# Mutating a nanobody against a DUF4327 domain-containing protein

Target, a DUF4327 domain-containing protein from Candidatus Atelocyanobacterium thalassa: MTKQLTHPMMKFQRKVSLLVESKVLKPSDSIWKLALLYDNEWSYWKKELLDFGFVMQDPVSEVLLVEAWDEE

Starting nanobody, numbered sequentially along the chain: EVQLVESGGGLVQPGGSLRLSCAASGVTISSYATGWFRQAPGKGREFVATHSSTGGGDRTNYADSVKGRFTISRDNAGNSVYLQMNSLRAEDTAVYYCLFRRTKISRRGGRGAYWGQGTQVTVSS

A model of the two together, with the target as the first chain:
């Protein structure tokens, strides 16, 4: 199975999924909680999430439901 | 126009059961992940359960506080999603909302999620 051409948001999403699996995040935690975990990188990821139609009050579990991130 | 209509809420004693339904129109739910969230007075919306189909498989996820008591399911032919709630407790009292989330989303494509208007569940002696 080829794993090339992964959208950056899919890599971000996988990292969030691992944080939930390891119990660092709860599925019910709001996206705001990621700010505490992503330090210097948060402003970049916050902008990406906003561009894709999320708001910071959305639960982390909603991010994990996305199957494809499309630039168009 | 997309509409999600929740039903099945009500007043129930602790230990009781309710089954919530969410009927969708204007969208085919097979293209969406679905879920239930709840909001108690003075609090934000809290994750309860989600259901998604990924390549023909079913994936469910539950908040720790409801695992073993609540079951999410969906009926693609009836364009509906359900939440079976057993062993209800006072802390389950909330307005319950269903969510349909588009699983293929695009940059600047707007919100890819639809929410119902909510159905009240009250667990009280």
């Amino acid at each position: 199975m080829t794993k090339q051409l992964t959208h950056p948001m899919m890599k971000f999403q996988r990292k969030v999924s691992l944080l939930v699996e390891s119990k660092v995040l709860k599925p019910s935690d709001s996206i705001w909680k990621l700010a505490l975990l992503y330090d210097n990188e948060w402003s970049y990821w916050k902008k990406e999430l906003l561009d894709f139609g999320f708001v910071m009050q959305d639960p982390v579990s909603e991010v994990l439901l996305v199957e494809a991130w499309d630039e168009e | 126009e997309v509409q999600l209509v929740e039903s099945g809420g009500g007043l129930v004693q602790p230990g009781g059961s309710l089954r919530l339904s969410c009927a969708a129109s204007g969208v085919t739910i097979s293209s969406y992940a679905t879920g239930w969230f709840r909001q108690a007075p003075g609090k934000g919306r809290e994750f309860v359960a989600t259901h998604s189909s990924t390549g023909g498989g079913d994936r469910t996820n539950y908040a720790d506080s409801v695992k073993g008591r609540f079951t999410i399911s969906r009926d693609n032919a009836g364009n509906s999603v359900y939440l079976q709630m057993n062993s209800l407790r006072a802390e389950d009292t909330a307005v319950y909302y269903c969510l349909f989330r588009r699983t293929k989303i695009s940059r600047r494509g707007g919100r890819g999620a639809y929410w119902g208007q909510g159905t009240q569940v009250t667990v009280s002696s």

All structures and binding outcomes here were predicted by a computational model, not measured.

## 1. R101S/I105T/R108N

The CDR3 mutations R101S/I105T/R108N were predicted to be harmful. In the starting binder, R101 formed a salt bridge with target E62, I105 lay against target F52, F54, V66 and W69, and R108 shared a backbone hydrogen bond with target D51. The variant could not be placed reliably. Losing a charge pair and hydrophobic surface may both have hurt, and the starting design remained the parent.

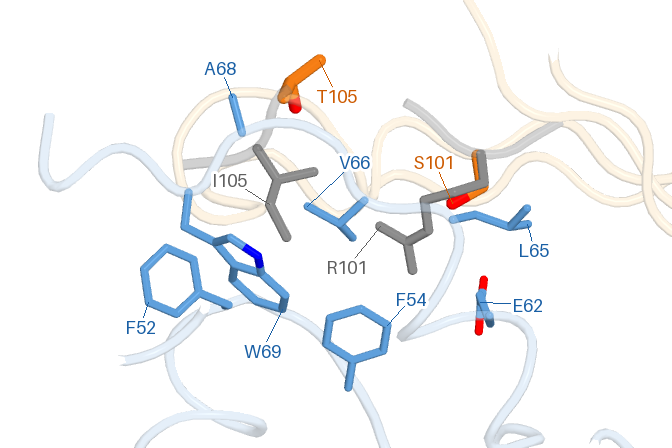
I105T and R101S laid onto the parent's pose, with old side chains gray, new ones orange and target residues, including F52, F54, E62 and W69, blue. The close-ups each come from a single predicted structure, whose polar contacts are dashed; a bond that most other predictions lack is treated as absent in the text.

## 2. A33N/K104R

A33N/K104R gave a better predicted binder and became the parent. In CDR1, A33 had simply rested on target L65, whereas N33 also hydrogen-bonded to the L65 backbone and to target E67. In CDR3, R104 kept lysine's contact with target A68 and added a salt bridge to D70. Binder R101 also gained contact with target V66. Both mutations added polar interactions, so neither could be credited alone.

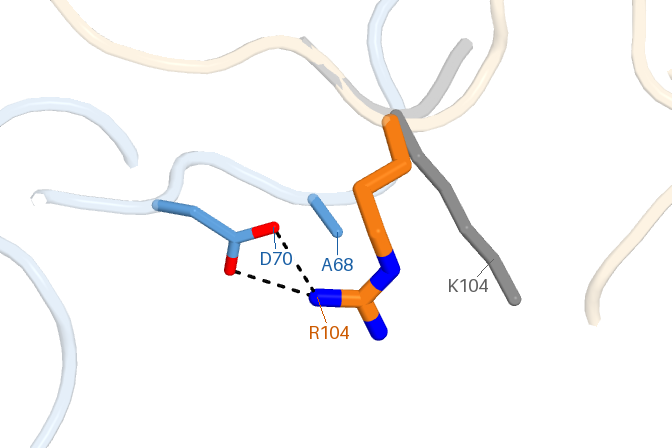
K104R beside target A68 and D70.

## 3. I105M/G110D/R111Y

I105M/G110D/R111Y, all in CDR3, was far inferior by the score and was discarded. The parent's I105 occupied the target's hydrophobic patch, G110 only grazed target F52 and G53, and R111 no longer held a steady contact. No dependable pose emerged. Methionine may have fitted poorly, and adding aspartate while removing arginine probably did not suit so acidic a target.

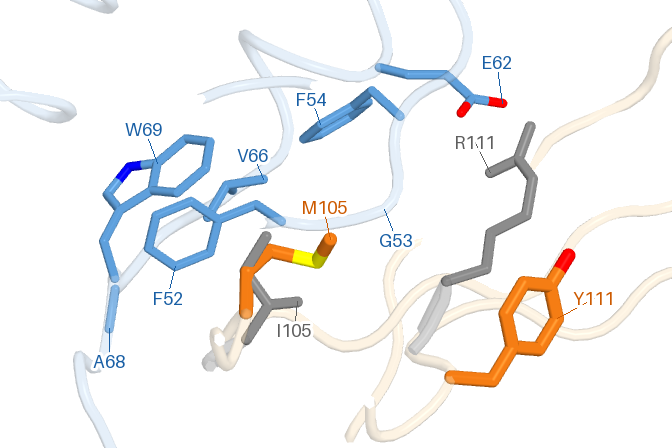
I105M and R111Y with target F52, F54, E62 and W69.

## 4. N33Y/S106T

N33Y/S106T was computed to be unfavorable, so the parent stayed. N33 had hydrogen-bonded to target L65 and E67, while S106 in CDR3 lay against target D70. The variant's placement was uncertain, and this step could not separate the large change in CDR1 from the added methyl group in CDR3.

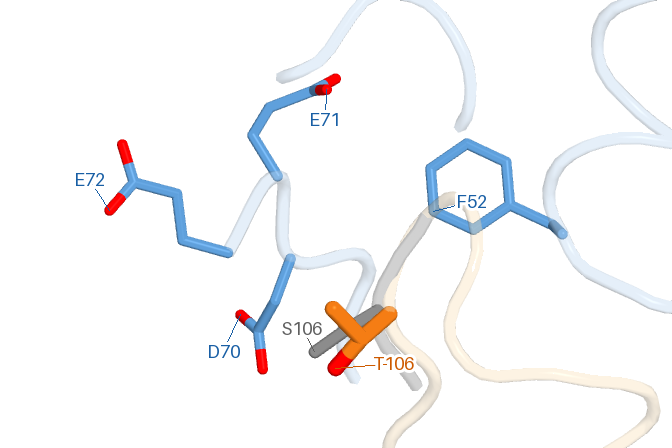
S106T near target F52, D70, E71 and E72.

## 5. N33Y

N33Y alone gave a poorer predicted binder and was not kept. Tyrosine was therefore enough to cause a loss without S106T. Its contacts could not be modelled with confidence, but a bulky ring probably could not reproduce the short-range hydrogen bonds from asparagine to target E67 and the L65 backbone.

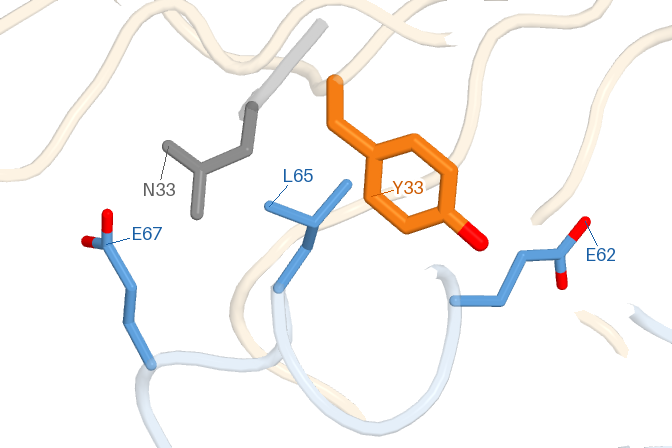
N33Y with target E62, L65 and E67.

## 6. R107S

R107S was predicted to be very harmful and was rejected. This CDR3 arginine had formed salt bridges with target E48, D51 and E71, leaned on F52 and shared a backbone hydrogen bond with D70. The variant had no trustworthy pose. Serine has neither the charge nor the reach to engage an acidic cluster, which likely explained the size of the loss.

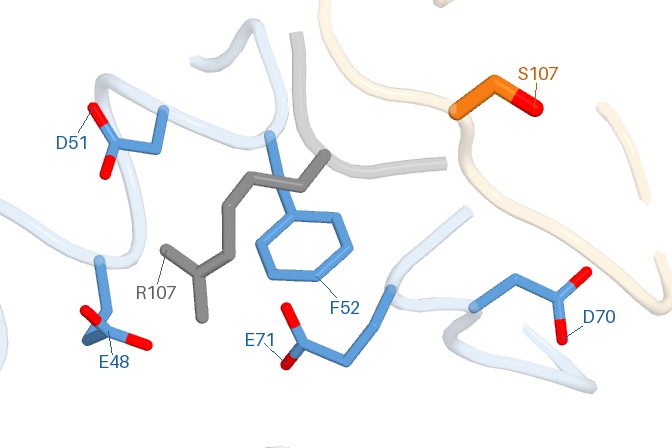
R107S laid onto the parent's pose, among target E48, D51, F52, D70 and E71.

## 7. T34Y/S52E/R111S

T34Y/S52E/R111S, one mutation in each CDR, produced a much poorer predicted binder and was dropped. Binder T34 and S52 had only brushed target L65 and E67, respectively, and R111 had no stable partner. These contacts did not explain the loss, and the new pose was unreliable. Repulsion between the added glutamate and target E67 was one possibility.

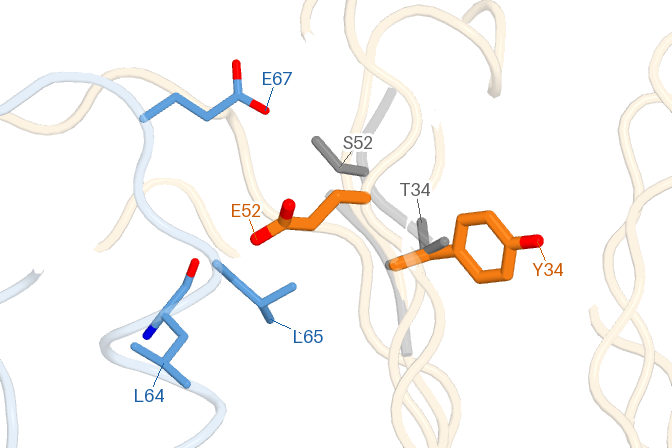
S52E and T34Y near target L64, L65 and E67.

## 8. I105P

I105P was computed to be strongly unfavorable, leaving the parent unchanged. Besides covering target F52, F54, V66 and W69, I105 had made backbone hydrogen bonds with target A68 and D70. Proline lacks a backbone NH and restricts the shape of a loop. No reliable complex was predicted, but those properties may have conflicted with the way this parent sat on the target.

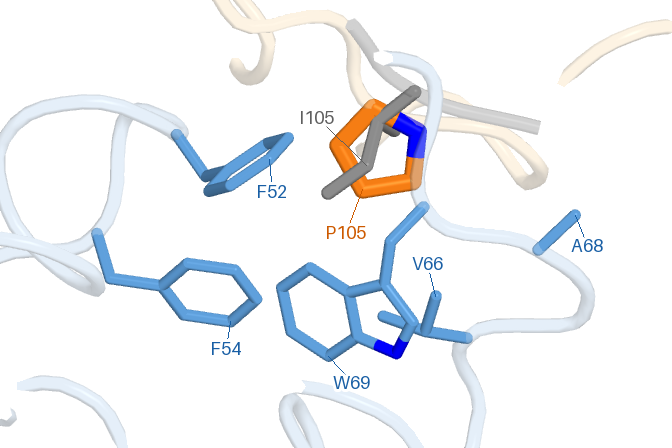
I105P with target F52, F54, V66, A68 and W69.

## 9. T54I

T54I, in CDR2, was superior by the score and was carried forward. Both threonine and isoleucine rested against target E67, so the contacts offered no clear explanation. The starting design's hydrogen bond from T54 was already absent in the parent, so giving up the hydroxyl may have cost little.

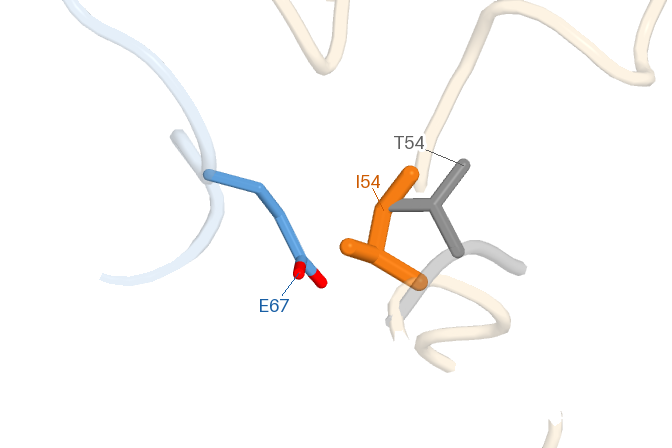
T54I beside target E67.

## 10. T103L/I105P

The CDR3 pair T103L/I105P was predicted to be highly harmful and was set aside. T103 had lain against target E67 and bonded backbone to backbone with E67 and A68, next to the pairing made by I105. The variant could not be positioned convincingly, perhaps because this stretch was disturbed. Since I105P alone had already caused a large loss, leucine's effect remained unknown.

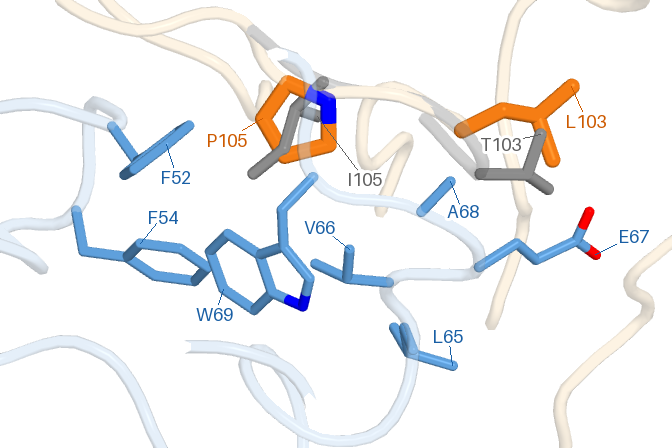
I105P and T103L with target F52, V66, E67, A68 and W69.

## 11. R104T

By the score, R104T was far inferior, and the parent was retained. Threonine still touched target A68 but lost arginine's packing and salt bridge with D70. In the framework, F37 lost contact with target S28 and S61, while F47 gained a backbone hydrogen bond to S28. Binder R108 also moved clear of the like-charged target K47. Those gains apparently could not replace a positive charge beside the target's acidic tail.

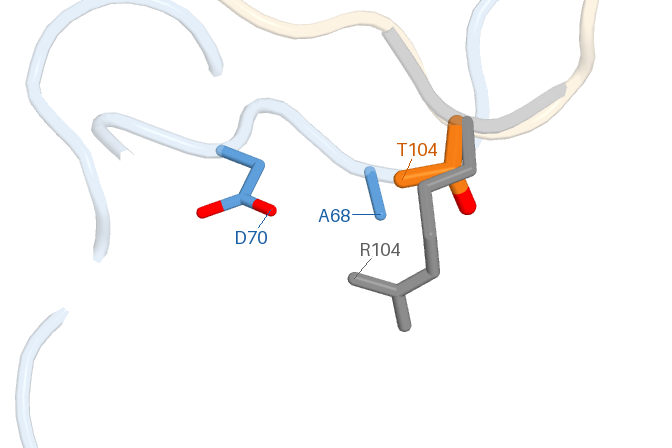
R104T next to target A68 and D70.

## 12. T50N/I105P/A113H

T50N/I105P/A113H was predicted to be helpful and became the parent. The pose shifted. In CDR2, N50 kept threonine's contact with target L65 and added hydrogen bonds to target S61 and E62. P105 retained target V66, W69 and the D70 backbone bond, but lost F52, F54 and the A68 bond. In CDR3, A113 had skimmed target E62, and H113 skimmed G53 instead.

Elsewhere, binder S52 and R59 settled onto target L65, and F47 onto target P59. Binder N33 lost its bond to target E67, and F37 its contacts with target S28 and S61. The accompanying mutations and altered pose may have accommodated a proline that had been harmful alone, though no single contribution was isolated.

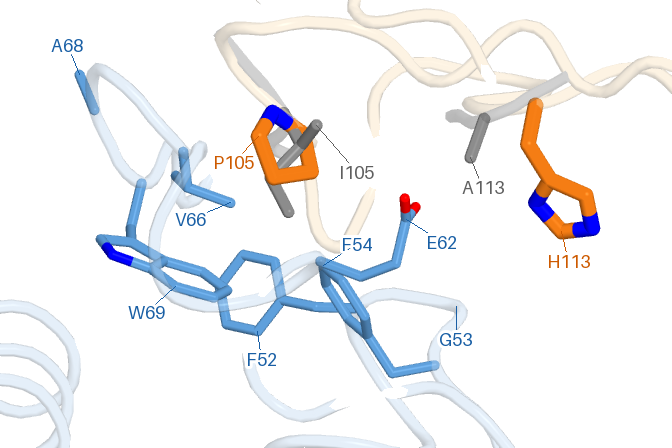
I105P and A113H with target F52, G53, E62, V66 and W69.

## 13. R104E/S106M/G109N

R104E/S106M/G109N made a far poorer predicted binder and was discarded. In the parent's CDR3, R104 now formed its salt bridge with target E67, S106 touched target D70, and both S106 and G109 hydrogen-bonded to the backbone of target E72. The variant's contacts were uncertain. Reversing a charge beside acidic residues was a plausible cause, consistent with step 11, but the other mutations may have contributed.

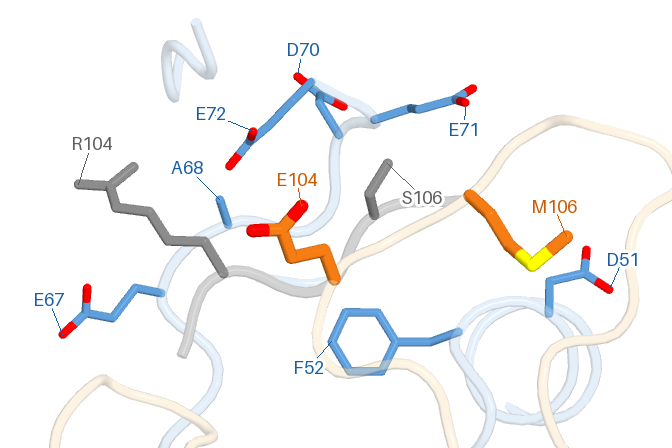
S106M and R104E near target E67, A68, D70 and E72.

## 14. L99P/S106Y

L99P/S106Y, in CDR3, was inferior by the score and was not adopted. L99 had hardly reached target E62, and P99 made no steady contact. Y106 lay against target D70 and E72 but lacked serine's hydrogen bond to E72, and binder G109 lost its bond there too. Binder R104 gained a salt bridge to target D70, and P105 a contact with target F52. The lost hydrogen bonds, or proline strain at the loop's base, may have outweighed these gains.

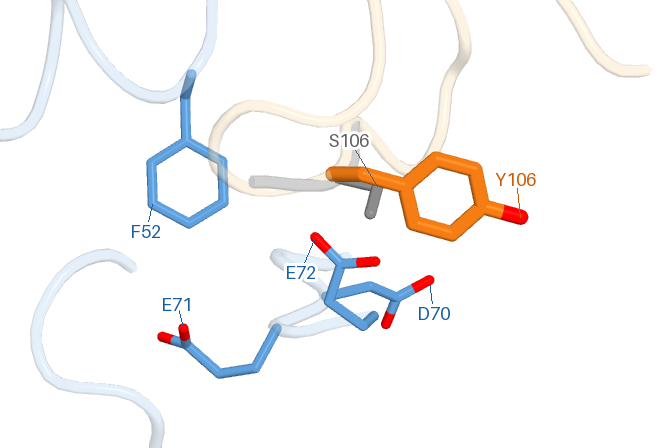
S106Y with target F52, D70, E71 and E72.

## 15. G112N

G112N was computed to be favorable and joined the parent. This CDR3 glycine had made no lasting contact, whereas asparagine hydrogen-bonded to the backbone of target F52. Neighboring H113 settled against target G53, while G109 lost its backbone bond to target E72. A new anchor from a previously idle position seemed to be worth that exchange.

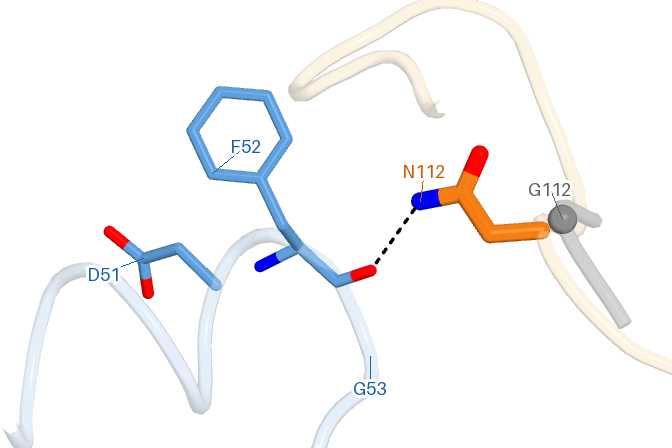
G112N beside target D51, F52 and G53.

## 16. N33E

N33E was predicted to be severely harmful and was rejected. In CDR1, N33 had still hydrogen-bonded to the backbone of target L65. The variant yielded no credible pose. Glutamate is longer, cannot donate a hydrogen bond through its charged side chain, and would face an acidic surface, any of which might have explained the loss.

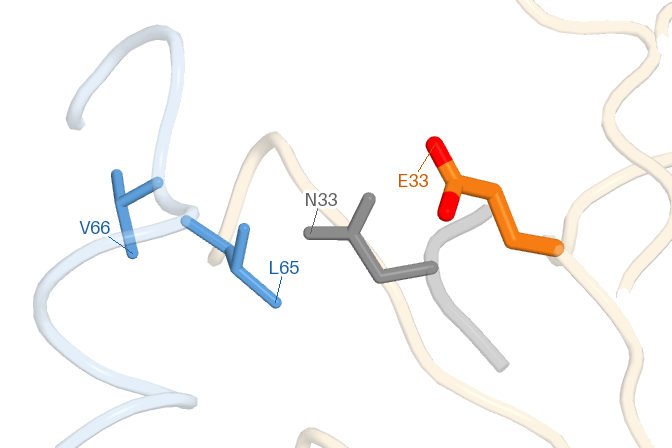
N33E near target L65 and V66.

## The resulting design and what the target wants

The best design came from step 15. It carried A33N/T50N/T54I/K104R/I105P/G112N/A113H and was a far better predicted binder than the start, with a confidently modelled interface.

Final sequence: EVQLVESGGGLVQPGGSLRLSCAASGVTISSYNTGWFRQAPGKGREFVANHSSIGGGDRTNYADSVKGRFTISRDNAGNSVYLQMNSLRAEDTAVYYCLFRRTRPSRRGGRNHYWGQGTQVTVSS

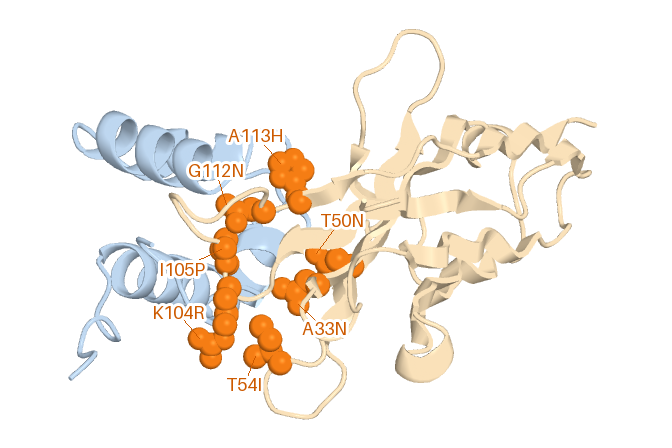
The whole final complex, with the target pale blue, the binder pale orange and side chains that differ from the start as orange spheres.

The predictions favored a positively charged CDR3 running along the target's acidic tail. Binder R107 engaged target E48, D51 and E71, and R104 engaged E67 or D70. Replacing either with a short, neutral residue was very costly. Binder R101 paired with target D58 and E62, although it was never mutated alone. Backbone bonds from binder positions 103, 105 and 107 aligned the loop. Position 105 presented a nonpolar side chain to target F52, V66 and W69, with proline favored only alongside T50N/A113H.

Around this core, the predictions favored compact hydrogen-bonding amides: binder N33 at the target's L65 backbone, N50 at its S61 and E62, and N112 at its F52 backbone. Isoleucine was preferred to threonine at binder position 54, and framework F37 and F47 covered target P59. The predictions argued against tyrosine or glutamate at binder position 33 and, more tentatively, against replacing S106. Every variant that introduced an acidic residue was a much poorer predicted binder.